# Shaping a minibinder against a Rhodococcus DUF732 protein

The target is a DUF732 domain-containing protein from Rhodococcus, possibly just one domain of it.

Target sequence: MVRTTTTKASSIDSSGAPLFIAALNRLDFPNEYGNDYLYLQAIYVCASLDEGKTFVATGAGLLESNPEWTPEQAGQLAGIAIGAFCDQHEGKIPGR

Starting binder, 89 residues: NLNLFDKNGNLLPSFYSADPAGLRKLVKMVLEKPGFSSEKDKIKNFIRSVLAGAGVKNLSEKQLDEIISSMSDDELIDVLRAAAKYYAR

Computed backbone of the complex, before any changes:
């Protein structure tokens, strides 16, 4: 048995979620609404890229829902979310 | 034409309600016409900032132009709106 995450808010794949939150915590990323809210933003990022949106437009979408964030913060969350949850999209980050 | 956005960074109502052809014309005006250099700079600064957050630095003007060219008209409108709101505060 390899699944050890919580049953309520957890993903079955626990390898990405701790890395995502740890990276955001290292950046002192805003967390007014808790980790579950940040996970929802990561889900949005991966879904946006799955739909074929560009990385920059995905960042703009994050700012639509989170107007208190800066563009840099939108990029931080989106970049970390890709690495943690949808790394097939790493190539969609321009200039990497 | 002076400004595409009000003091709060919202598209002026006449542009917001425009049909898709009108929105494409707006995007083309901002990217191509000399009278919108301030708005174009805001788009480029926004893109640089988002990508800096993802660890991407030292983007050339050619790279920025390629990024802008890769976005659909709808995506460019979303980016214009977000940039205008951010830089109006």
């Amino acid at each position: 048995m390899v699944r050890t995450t919580t049953t309520k808010a957890s993903s079955i794949d626990s390898s990405g979620a701790p890395l995502f939150i740890a990276a955001l915590n290292r950046l002192d990323f805003p967390n007014e609404y808790g980790n579950d809210y940040l996970y929802l933003q990561a889900i949005y990022v991966c879904a946006s890229l799955d739909e074929g949106k560009t990385f920059v437009a995905t960042g703009a979408g994050l700012l639509e829902s989170n107007p208190e964030w800066t563009p840099e913060q939108a990029g931080q969350l989106a970049g970390i979310a890709i690495g943690a949850f949808c790394d097939q999209h790493e190539g969609k980050i321009p200039g990497r | 034409n002076l400004n595409l956005f009000d003091k709060n960074g919202n598209l002026l109502p006449s542009f917001y309600s425009a049909d898709p052809a009108g929105l494409r014309k707006l995007v083309k005006m901002v990217l191509e016409k000399p009278g919108f250099s301030s708005e174009k700079d805001k788009i480029k600064n926004f893109i640089r900032s988002v990508l800096a957050g993802a660890g991407v630095k030292n983007l050339s003007e050619k790279q920025l132009d390629e990024i802008i060219s890769s976005m659909s008209d709808d995506e460019l409108i979303d980016v214009l709106r977000a940039a205008a709101k951010y830089y109006a505060r």

The site is a largely nonpolar surface formed by target F55, V56, A60, L63, P71 and P94. Binder helix 3 lies against it, while E75 on binder helix 5 hydrogen-bonds to target T54. All structures and binding outcomes here are computed predictions, not measurements.

Each mutant is made from the running best, initially the starting binder. Residues belong to the binder unless labelled as the target's.

## Helix 3 and the surrounding contacts

Does I47E+V50M+A54K retain, exceed or fall short of the binding of the running best?

Prediction: It falls far short. Originally I47 rests on target V56, and V50 and A54 on target F55. The mutant has no reliable placement. Putting charges against nonpolar surface is a plausible cause, though no edit is isolated.

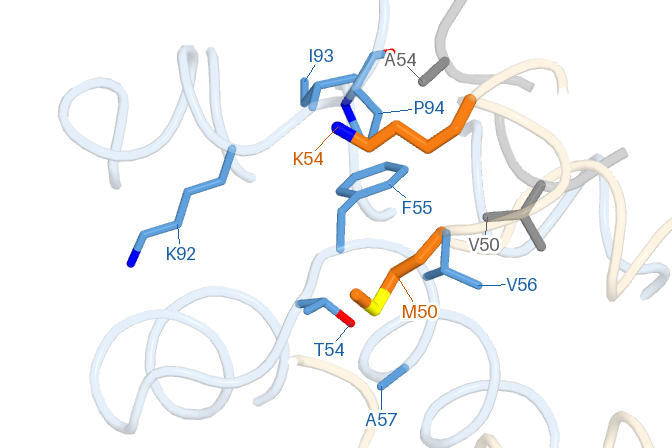
A54K and V50M overlaid on the earlier pose near target F55, V56 and P94, with old side chains gray, new ones orange and target residues blue. The close-ups each come from a single predicted structure, whose polar contacts are dashed; the description keeps to bonds found in a majority of the models.

What would you expect from L51Y+E75Q?

Prediction: Roughly unchanged binding. Y51 keeps leucine's contacts with target F55 and P94 and adds target V56, but I67 loses target P94. Q75 preserves the hydrogen bonds to target T54, suggesting that they need no negative charge.

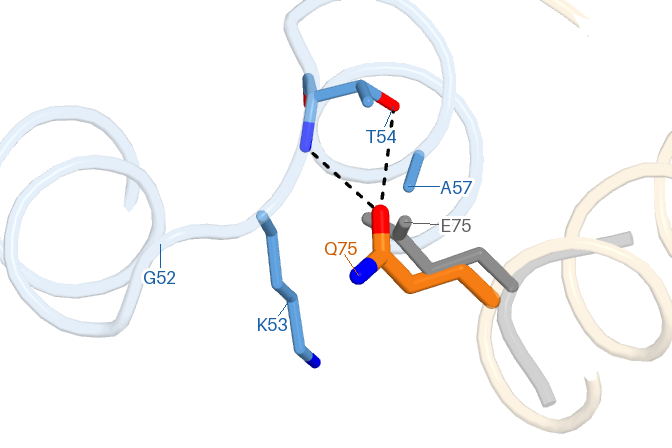
E75Q beside target K53, T54 and A57.

Is V50L+V79L+R89A harmful or helpful to the complex?

Prediction: Neither; it is roughly neutral. L50 trades target F55 and P71 for target V56, G59, A74 and G75, while L79 stays on target V56. R89A removes only a glancing contact with target T70. One nonpolar arrangement seems to substitute for another.

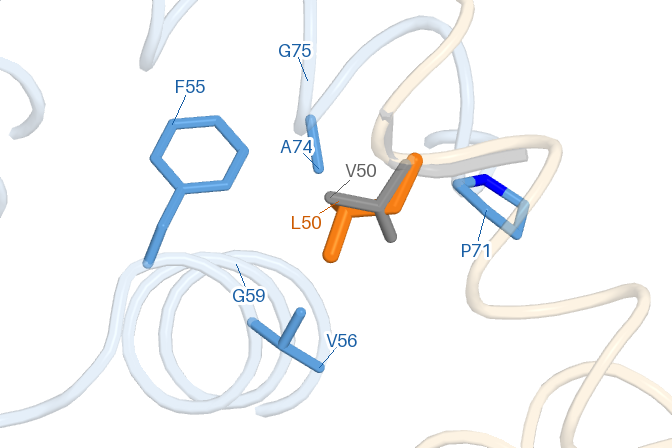
V50L among target F55, V56, G59, P71, A74 and G75.

Is G53S+M71W+A82P a stronger binder than the running best?

Prediction: No, much weaker. Beforehand, G53 skims target E72, G75 and Q76, M71 meets target T54 and V56, and A82 sits on target A60. No dependable complex emerges afterward. Proline may distort helix 5, or the other side chains may crowd the interface.

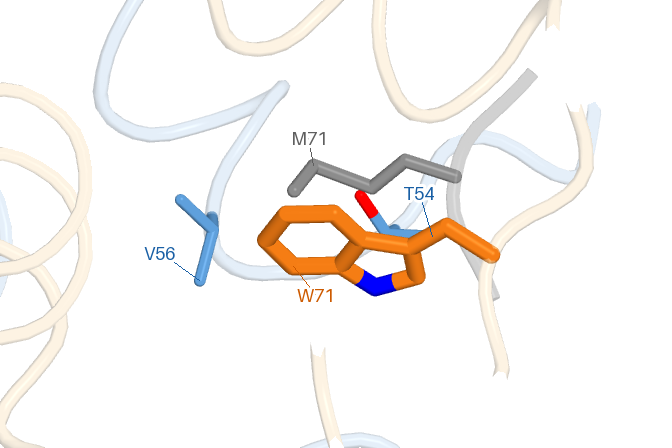
M71W overlaid on the earlier pose beside target T54 and V56.

Should I47E+Y86F be avoided?

Prediction: Yes, binding drops sharply. With the mutant's placement uncertain, only the old contacts guide us: I47 on target V56, and Y86 on target T70 and P71. Both mutants containing I47E fare badly, suggesting a cost for burying glutamate, although losing the tyrosine hydroxyl could also matter.

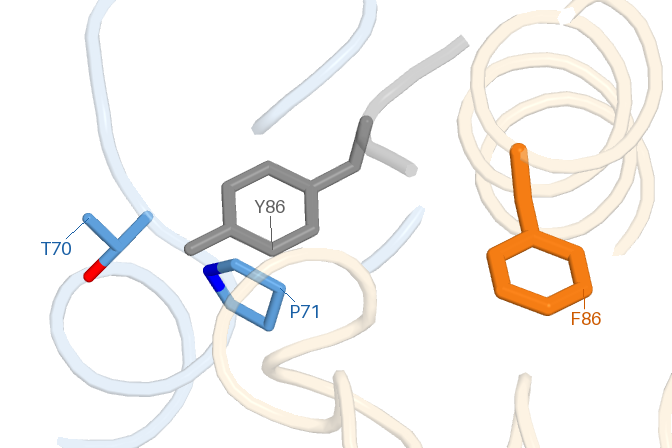
Y86F overlaid on the earlier pose beside target T70 and P71.

Does F46I+K85H match, exceed or fall short of the running best?

Prediction: It roughly matches it. F46 spans target A60, L63 and P71, whereas the smaller I46 keeps only the proline. H85 gains target P67, and A82 gains target L63, perhaps offsetting the missing ring.

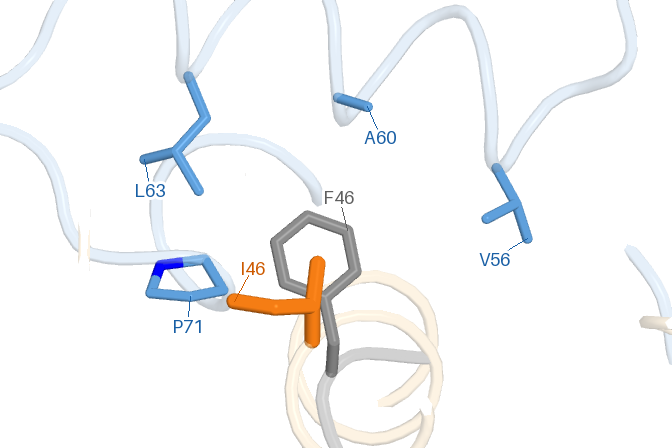
F46I near target V56, A60, L63 and P71.

## Helix 5 and the flanking loops

What should happen to binding with V56W+E75Q?

Prediction: Expect it to weaken greatly. Yet W56 still meets target P94 and G95, and Q75 still bonds to target T54, so the contacts offer no explanation. The earlier neutral mutant containing E75Q casts suspicion on the bulky tryptophan, without proving it responsible.

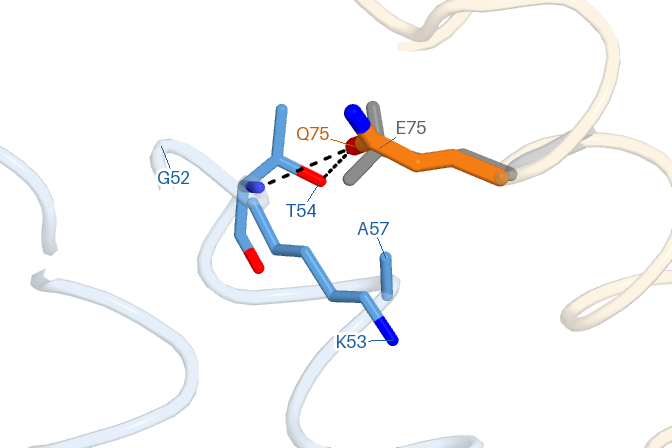
E75Q near target G52, K53, T54 and A57.

Does A18S+D78E help or harm the complex?

Prediction: It helps, and both edits enter the running best. D78 only grazes target A60. One methylene longer, E78 rests against it, forms a salt bridge with target K53 and hydrogen-bonds to the backbone of target G61. Extra reach is a plausible explanation, but A18S is not excluded, despite making no lasting target contact.

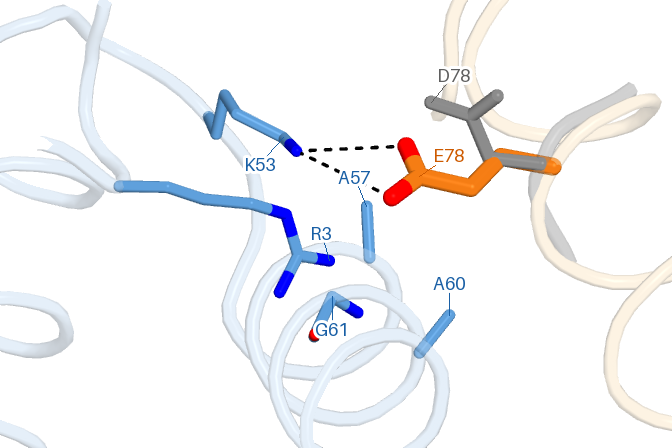
D78E near target K53, A60 and G61.

Does L51Y+M71D bind more strongly than the running best?

Prediction: No, more weakly. Y51 keeps target F55 and P94. D71 gives up methionine's contact with target V56 and hydrogen-bonds to target T54, while E75 loses a bond to that threonine. Trading nonpolar cover for a competing acid may be costly in this combination.

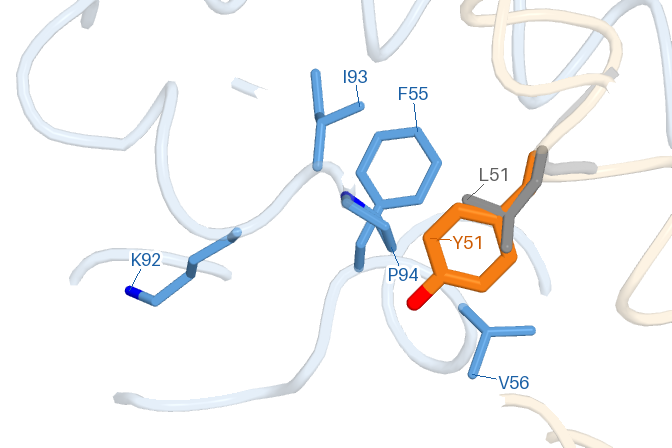
L51Y near target F55, V56 and P94.

Is S49G+E75L+E78T a combination to avoid?

Prediction: Yes, binding falls steeply. G49 nearly loses target P71, L75 cannot keep the hydrogen bonds to target T54, and T78 loses the salt bridge to target K53. Any of these could contribute, as could glycine's tendency to loosen helices.

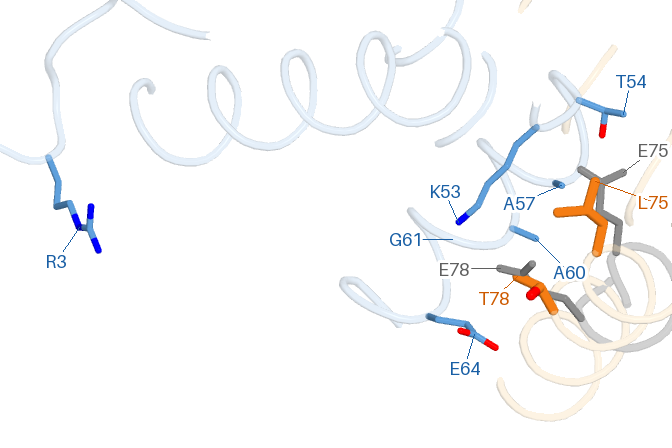
E75L and E78T near target K53, T54, A57 and A60.

## Around target F55 and P94

Does S49Y+A54Q+I67Y keep, raise or lower binding?

Prediction: It lowers it greatly. The original S49, A54 and I67 touch target P71, F55 and P94, respectively, and A54 also bonds through its backbone to target R96. Every replacement is larger, so crowding is plausible, but there is no trustworthy bound structure to check.

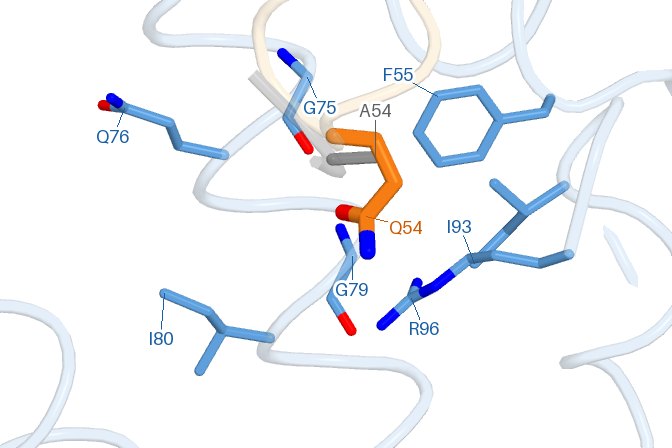
A54Q near target F55, Q76, I93 and R96.

What would you expect if P34A+K42L+L51Y were applied?

Prediction: Probably stronger binding, and this mutant becomes the running best. Y51 adds target V56 to its contacts with target F55 and P94, and V79 gains target V56 and A57. Positions 34 and 42 make no steady contact, but may influence the binder's fold. Earlier mutants containing L51Y show no gain, so tyrosine cannot simply take the credit.

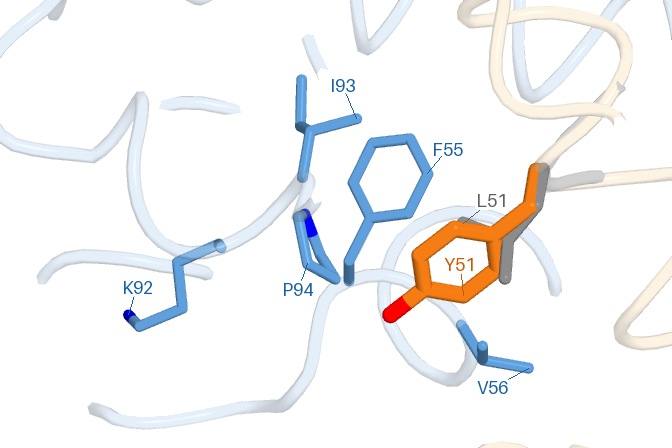
L51Y beside target F55, V56, I93 and P94.

## Target T54 and its neighbours

Is L4K+M71D helpful or harmful?

Prediction: Neither; binding is about level. Position 4 stays off the interface. D71 replaces packing against target T54 with a hydrogen bond, while E75 loses a bond there, so the changes may cancel.

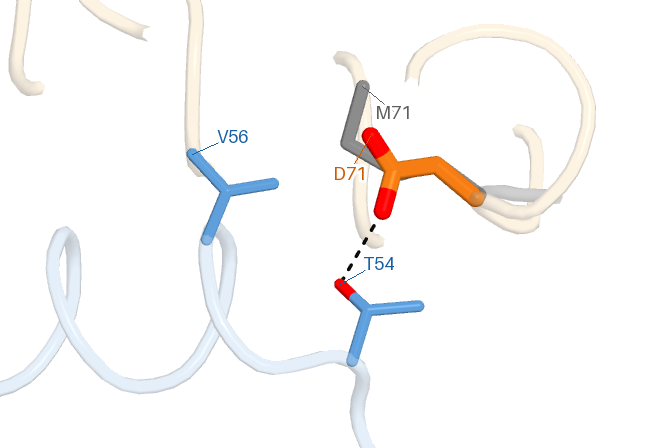
M71D beside target T54 and V56.

Is E39Q+E66S+M71D a stronger binder than the running best?

Prediction: No, far weaker. Of the original residues, only M71 steadily touches the target, at T54, and the mutant cannot be placed with confidence. Since the previous mutant tolerates M71D, a role for E39 or E66 within the binder is possible.

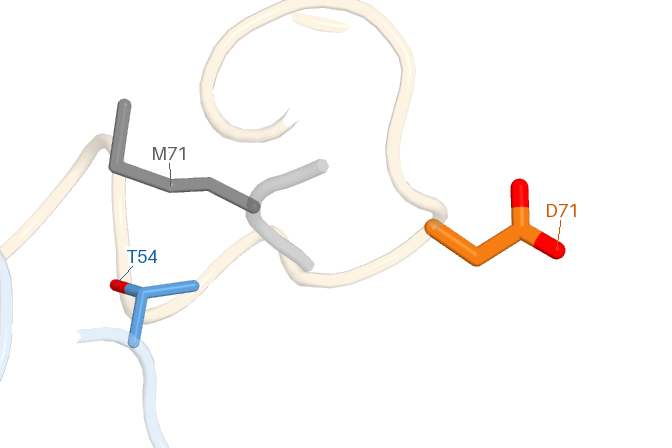
M71D overlaid on the earlier pose beside target T54.

Should Y51F+E75F+R89I be avoided?

Prediction: Yes, binding drops. F51 keeps tyrosine's partners. F75, however, loses the hydrogen bonds to target T54, and I89 loses those that arginine makes in the running best to the backbone of target P67 and W69. These polar losses seem the likelier cause.

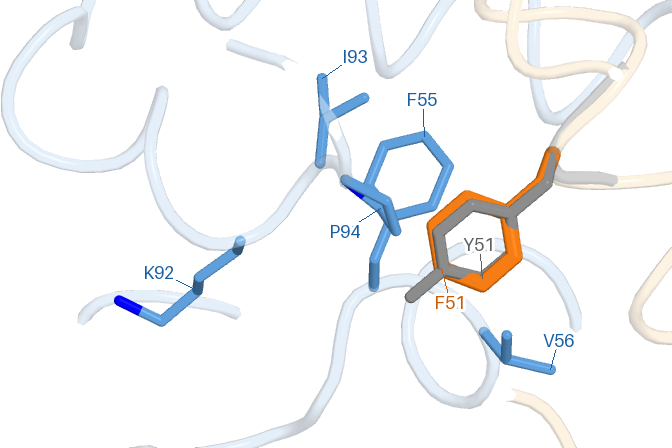
Y51F beside target F55, V56 and P94.

Does E39Q+M71D retain, exceed or fall short of the running best's binding?

Prediction: It falls far short. D71 bonds to target T54, with the same contact changes as in the neutral L4K+M71D. That points toward E39Q, at least alongside M71D. Position 39 has no steady target contact, so the interface does not reveal why.

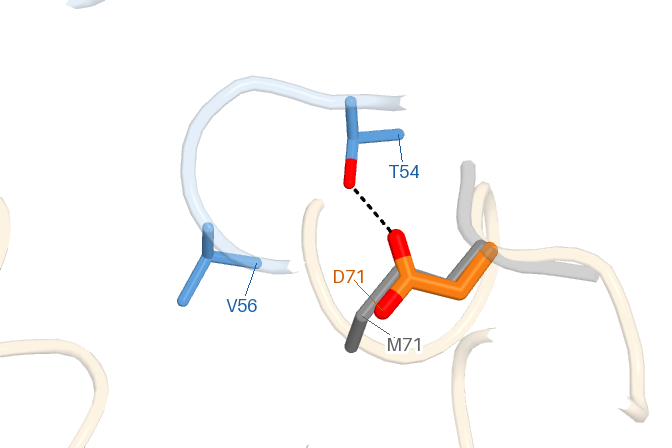
M71D near target T54 and V56.

What would you expect of L31M+M71D?

Prediction: Roughly unchanged binding. Position 31 does not engage the target, and D71 again bonds to target T54 as E75 loses a bond there. Aspartate appears tolerable with some companion edits, though no mutant carrying it improves.

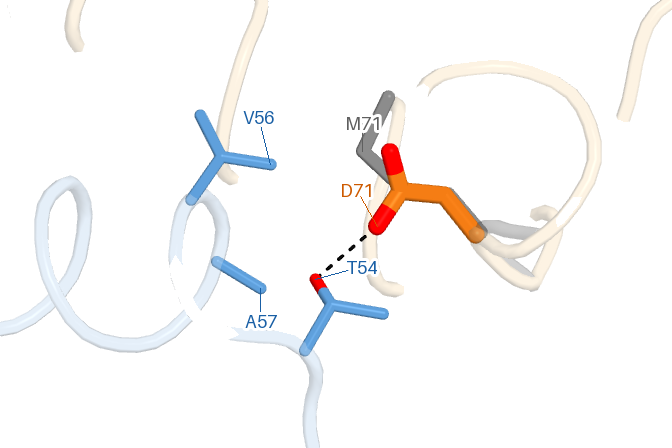
M71D near target T54, V56 and A57.

Is Y51L+E66S+E78D harmful or helpful to the complex?

Prediction: Neither; it is about neutral. L51 loses target V56 and D78 loses the salt bridge to target K53, while binder V56 and I67 regain target G95 and P94, respectively. Position 66 stays off the interface. The recovered packing may compensate, and neither Y51 nor E78 looks indispensable here.

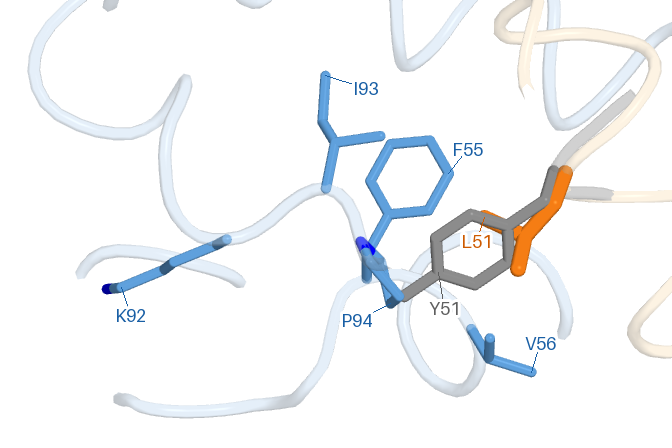
Y51L beside target F55, V56 and P94.

## The whole interface

The best design overall carries A18S+P34A+K42L+L51Y+D78E. It is predicted to bind better than the start, with a confidently modelled interface.

Final sequence: NLNLFDKNGNLLPSFYSSDPAGLRKLVKMVLEKAGFSSEKDLIKNFIRSVYAGAGVKNLSEKQLDEIISSMSDDELIEVLRAAAKYYAR

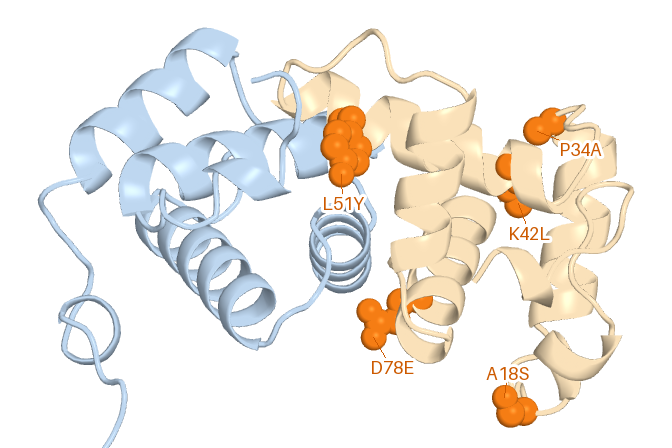
The final complex, with the target pale blue, the binder pale orange and side chains that differ from the start as orange spheres.

The predictions favor a nonpolar face on helix 3, with F46, I47, V50 and Y51 covering target F55, V56, P71 and P94. Isoleucine at 46 and leucine at 50 or 51 are tolerated in the combinations tried. On helix 5, V79, A82 and Y86 extend the packing, and small residues look safest at 49, 53, 54 and 82.

Around that face, the predictions favor polar side chains with enough reach. Position 75 suits glutamate, or possibly glutamine, for hydrogen bonding to target T54. E78 pairs with target K53, K85 with target E64, and R89 with the backbone of target P67 and W69, although each is replaced in some neutral mutant.

The predictions disfavor combinations that put charge at 47 or 54, proline at 82, much greater bulk at 49, 56, 67 or 71, or a nonpolar residue at 75. They also favor keeping E39, even though it lies off the interface. Every mutant combines edits, so these preferences for individual positions remain inferences.